# Designing a minibinder against YjcQ

The target is YjcQ, a protein from Bacillaceae; the sequence used here may be a single domain of it.

Target sequence: MDNKEKMLHILKAYYDKKMFSKKIEFKETDFEYGRHEAAFYLSNLERDGLLEFDGEVIRTGGQRHPKYNNSVSMIWWSNADITRDGEIELKENGLI

The starting binder has 88 residues: GKVISKEEAIAFLKKMGGIPEKDYQEIINVFEKAVRALESGKYNDPKDAFLSMVQDADINMSQKQVLALQALFLKKFKEYEKEKKLNQ

The site on the target is mostly loops, including R59 to Q63 and S73 to W76, bordered by the helical residues E28 and R35. The binder meets it with helix 3, helix 4 and nearby loops.

All structures and binding effects described here are computed, not measured. Each design mutates the incumbent, meaning the best binder so far, and is compared with it. Mutations always refer to binder residues.

## Design 1

Problem: What does D56->E, a longer acid in helix 3, do to the starting binder?

Solution: Computed binding goes up, and this design becomes the incumbent. D56 forms a salt bridge with target R35 but lies near the like charge of target E28. E56 keeps the bridge without that close approach in this model. New hydrogen bonds link binder S52, Q55 and Q63 to target R35, I75 and N79 respectively, while some contacts of binder L51, V54 and D58 lapse. The extra reach may let the helix settle better.

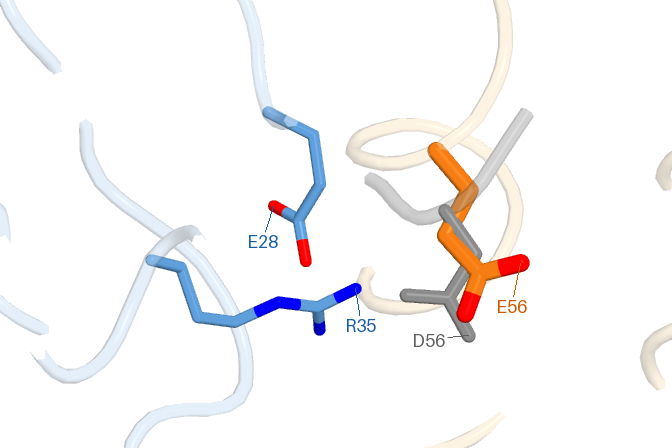
D56->E near target E28 and R35, with the old side chain gray, the new one orange and target residues blue. Dashes in these pictures mark polar contacts in a single prediction; the description keeps to bonds found in a majority of the models.

## Design 2

Problem: How does D48->S in helix 3 fare?

Solution: The calculation strongly disfavors it. D48 makes a salt bridge with target R59, rests against target G61 and S73, and hydrogen-bonds to S73. With serine, the binder has no reliable placement. Serine can hydrogen-bond but is shorter and uncharged, which suggests that the carboxylate is an anchor.

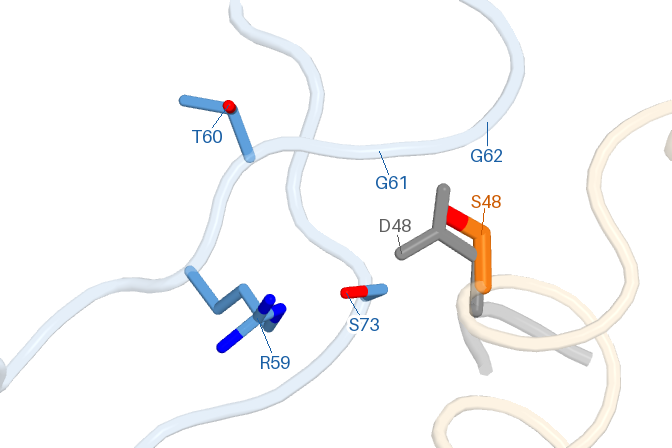
D48->S with target R59 to G62 and S73.

## Design 3

Problem: What follows from Y43->F, which removes a hydroxyl in the loop before helix 3?

Solution: Computed binding is essentially unchanged, and the incumbent stays. Both rings lie against target G62. Glycine leaves its backbone exposed to a flat ring, and the hydroxyl appears to add little here.

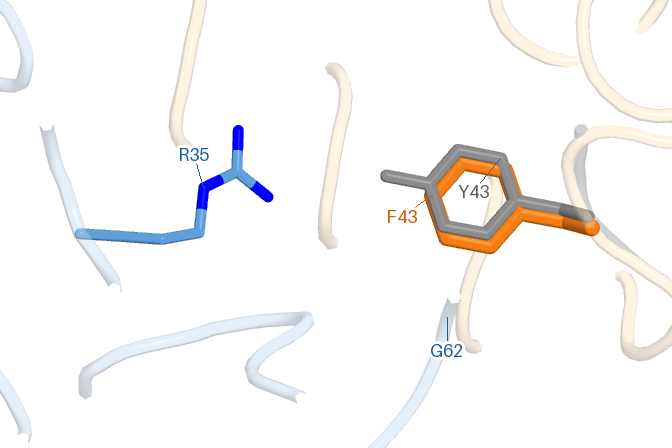
Y43->F with target R35 and G62.

## Design 4

Problem: What is the effect of D48->G + L67->F, in helices 3 and 4?

Solution: Computed binding falls sharply. The incumbent uses D48 to engage target R59 and S73, and L67 to touch target W76; the variant cannot be positioned with confidence. Losing the carboxylate could be enough to explain this, so phenylalanine at 67 cannot be judged separately.

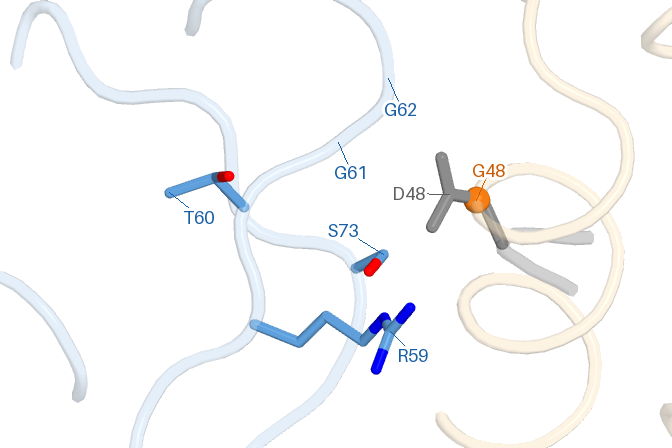
D48->G with target R59 to G62 and S73.

## Design 5

Problem: How does helix 4 respond to L67->E alone?

Solution: This mutation is disfavored by the calculation. L67 sits against target W76, whereas E67 makes no lasting contact with the target. A charged side chain probably prefers water to the largely nonpolar indole ring.

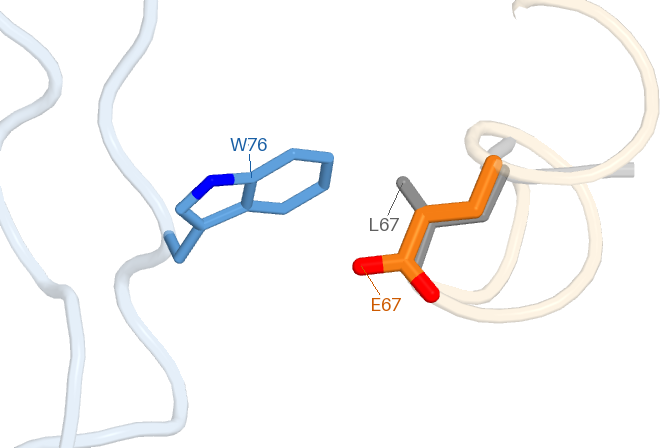
L67->E with target W76.

## Design 6

Problem: What happens with K47->Y + S52->Q, both in helix 3?

Solution: Computed binding drops steeply, and no dependable binding geometry emerges. In the incumbent, K47 only grazes target R59, while S52 hydrogen-bonds to target R35 and pairs its backbone with that of target S73. Such a close approach may leave no room for glutamine, although the tyrosine could also contribute.

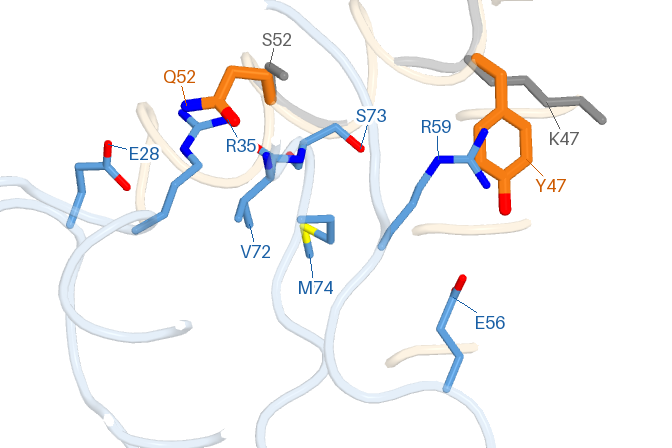
K47->Y + S52->Q laid onto the earlier design's pose, with target residues including R35, R59, S73 and M74.

## Design 7

Problem: What does adding a methyl group through S52->T do?

Solution: Computed binding goes down. T52 keeps the backbone bond to target S73 but loses serine's hydrogen bonds to target R35. Binder D48 shifts from target S73 to the backbone of G62, and binder K42 and V54 pick up contacts. A branched side chain may crowd this spot and displace its neighbors.

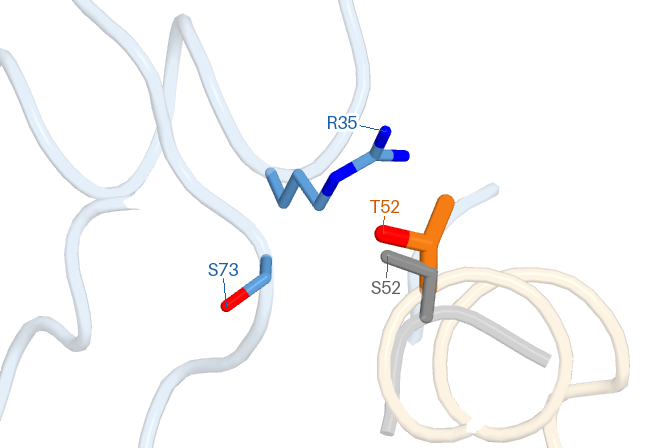
S52->T with target R35 and S73.

## Design 8

Problem: How do the loops flanking helix 3 take Y43->D + D58->A?

Solution: The pair is heavily disfavored by the calculation, leaving the binder's position uncertain. It removes both the ring lying on target G62 and the acid that forms a salt bridge with target K27. Aspartate is probably a poor substitute for a flat ring, but this design cannot separate the two mutations.

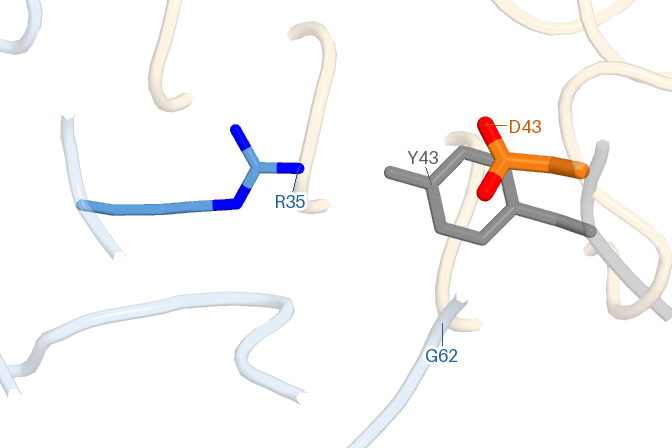
Y43->D with target R35 and G62.

## Design 9

Problem: What comes of D48->N + S52->V?

Solution: Computed binding is much weaker, with no convincing placement on the target. Asparagine resembles D48 in shape but lacks the charge that pairs with target R59. Valine brings a branched side chain to where S52 meets target R35 and S73. Either could be responsible.

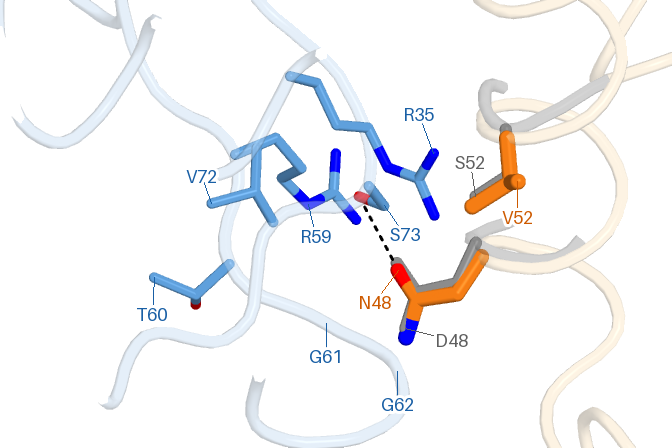
D48->N + S52->V with target residues including R35, R59 and S73.

## Design 10

Problem: How does a different ring, Y43->H, compare?

Solution: The calculation disfavors it. Tyrosine lies against target G62, which histidine only brushes. Binder D45 also loses its salt bridge to target R59, and binder D48 its hydrogen bond to target S73. Since phenylalanine is tolerated, the position seems to suit a larger, less polar ring.

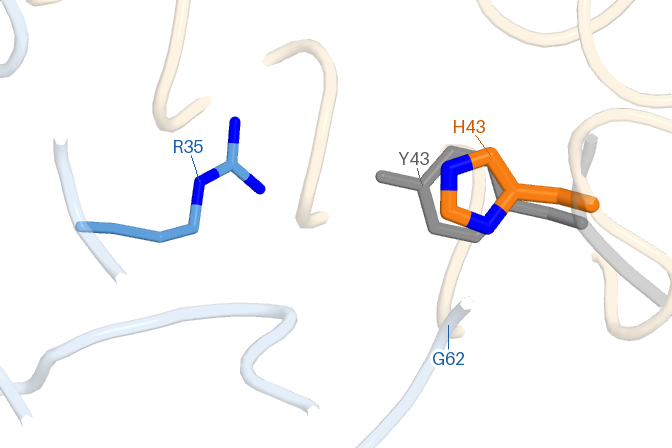
Y43->H with target R35 and G62.

## Design 11

Problem: What is the result of D45->I + D48->N, around the start of helix 3?

Solution: Computed binding goes down a long way, and the complex has no trustworthy arrangement. Both aspartates form salt bridges with target R59 in the incumbent, and neither replacement is charged. Leaving that arginine without a partner is a plausible cause, though the share of D45 is unknown.

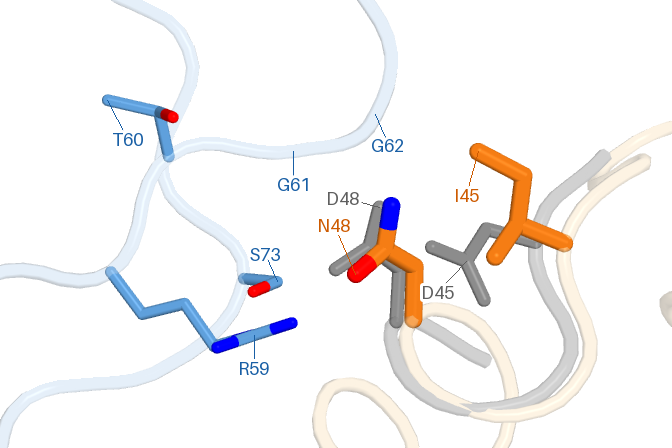
D45->I + D48->N with target R59 to G62 and S73.

## Design 12

Problem: What does Q55->Y + D58->G do in helix 3 and the following loop?

Solution: Computed binding rises sharply, and both mutations enter the incumbent. Q55 touches target R35 and M74 and hydrogen-bonds to the backbone of I75. Y55 spreads across target E28, R35, M74 and I75 and hydrogen-bonds to W77, while G58 gives up the salt bridge to target K27.

Elsewhere, binder V54 regains target M74, binder D45 lets go of target R59, and binder D48 moves its hydrogen bond from target S73 to G62. The broad ring with its polar tip is the likelier source of the gain, but this design alone cannot establish that.

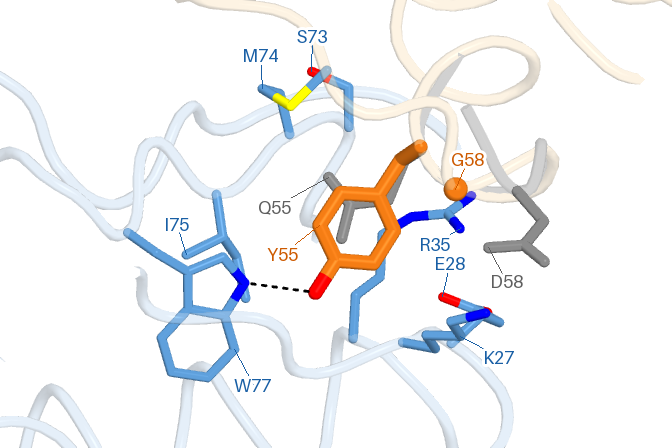
Q55->Y + D58->G with target residues including K27, R35, M74, I75 and W77.

## Design 13

Problem: What happens when S52->A removes the serine hydroxyl?

Solution: The calculation strongly favors this design, which becomes the incumbent. A52 loses the hydrogen bond to target R35 but keeps the backbone bond to target S73. Binder D48 returns its hydrogen bond from target G62 to S73, and binder E56 now rests against target E28. Taken with the threonine result, this suggests that small size matters more than the bond to R35. Alanine's preference for helices may also help.

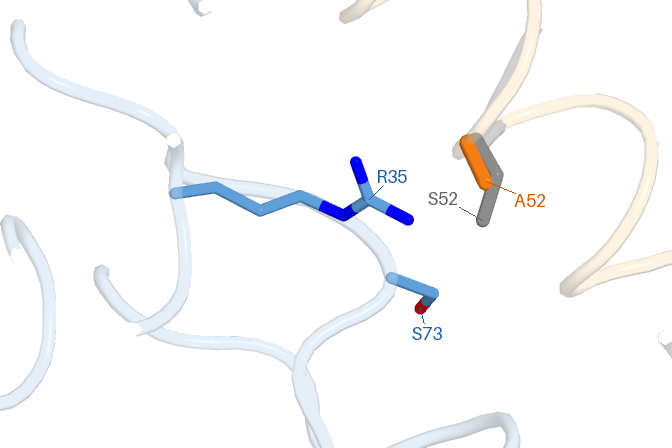
S52->A with target R35 and S73.

## Design 14

Problem: How does Y55->Q, restoring the original residue, fare?

Solution: Computed binding declines greatly. Glutamine still touches target R35 and M74, but the packing against E28 and I75 and the hydrogen bond to W77 are gone. Because G58 remains, this isolates the tyrosine and supports a major role for it in design 12.

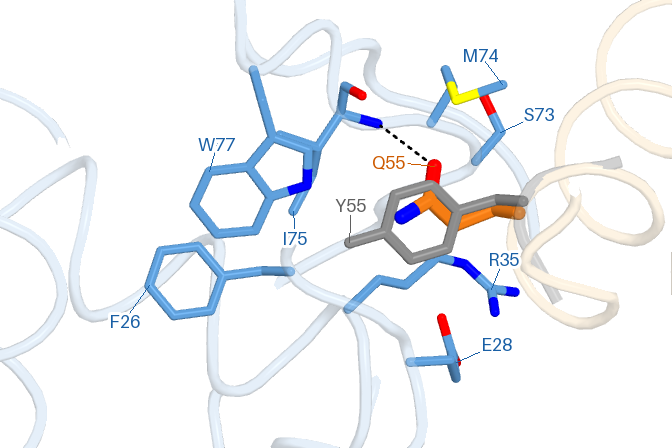
Y55->Q with target residues including E28, R35, M74, I75 and W77.

## Design 15

Problem: What does a nonpolar side chain, D48->L, do in the current incumbent?

Solution: It is strongly disfavored by the calculation, and the binder finds no well-defined position. Leucine branches like aspartate but can offer neither a salt bridge to target R59 nor a side-chain hydrogen bond to target S73. As with the other replacements here, the missing carboxylate is the likely cause.

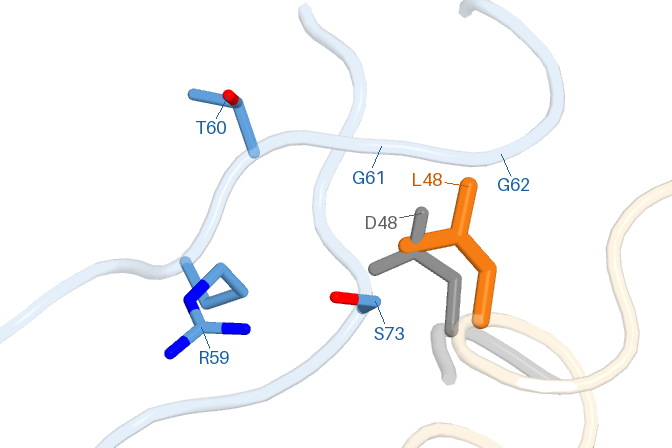
D48->L with target R59 to G62 and S73.

## Design 16

Problem: What is the effect of P46->K + Q63->K, in helices 3 and 4?

Solution: Computed binding drops substantially. Neither proline nor lysine at 46 holds a contact with the target. Binder K63 still touches target W76 but loses glutamine's hydrogen bond to target N79, and binder E56 no longer rests on target E28. These modest changes do not fully explain so large a drop; losing proline may also alter the start of helix 3.

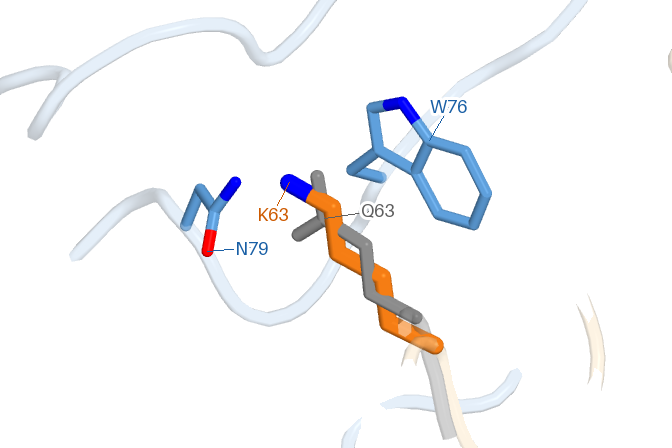
Q63->K with target W76 and N79.

## The final binder

The best overall is design 13, carrying S52->A + Q55->Y + D56->E + D58->G. Its computed binding is far better than that of the starting binder, and its interface is predicted with confidence.

Final sequence: GKVISKEEAIAFLKKMGGIPEKDYQEIINVFEKAVRALESGKYNDPKDAFLAMVYEAGINMSQKQVLALQALFLKKFKEYEKEKKLNQ

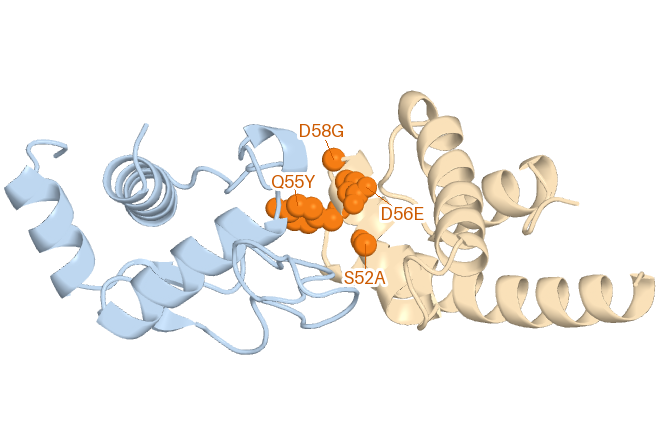
The final complex, with the target pale blue, the binder pale orange and side chains that differ from the start as orange spheres.

## What this target wants

The predictions favor a binder anchored by helix 3, with aspartate at 48 facing target R59 and S73, and a small alanine at 52 where the backbones meet. At 55 they favor tyrosine, covering target R35, M74 and I75 and reaching W77. Glutamate at 56 pairs with target R35, although the like charge of target E28 is close again in the final model. Glycine at 58 is accepted, with a backbone hydrogen bond to target K27, but is never tested alone.

Around this core, the predictions favor tyrosine or phenylalanine at 43 against target G62. Binder L51, V54, V66 and L67 supply nonpolar cover for target M74 and W76, though only 67 is varied. Binder Q63 links to target N79 and is replaced only as part of a pair.

The calculations argue against losing the charge at 48, adding bulk at 52, returning to glutamine at 55, and placing histidine at 43 or glutamate at 67.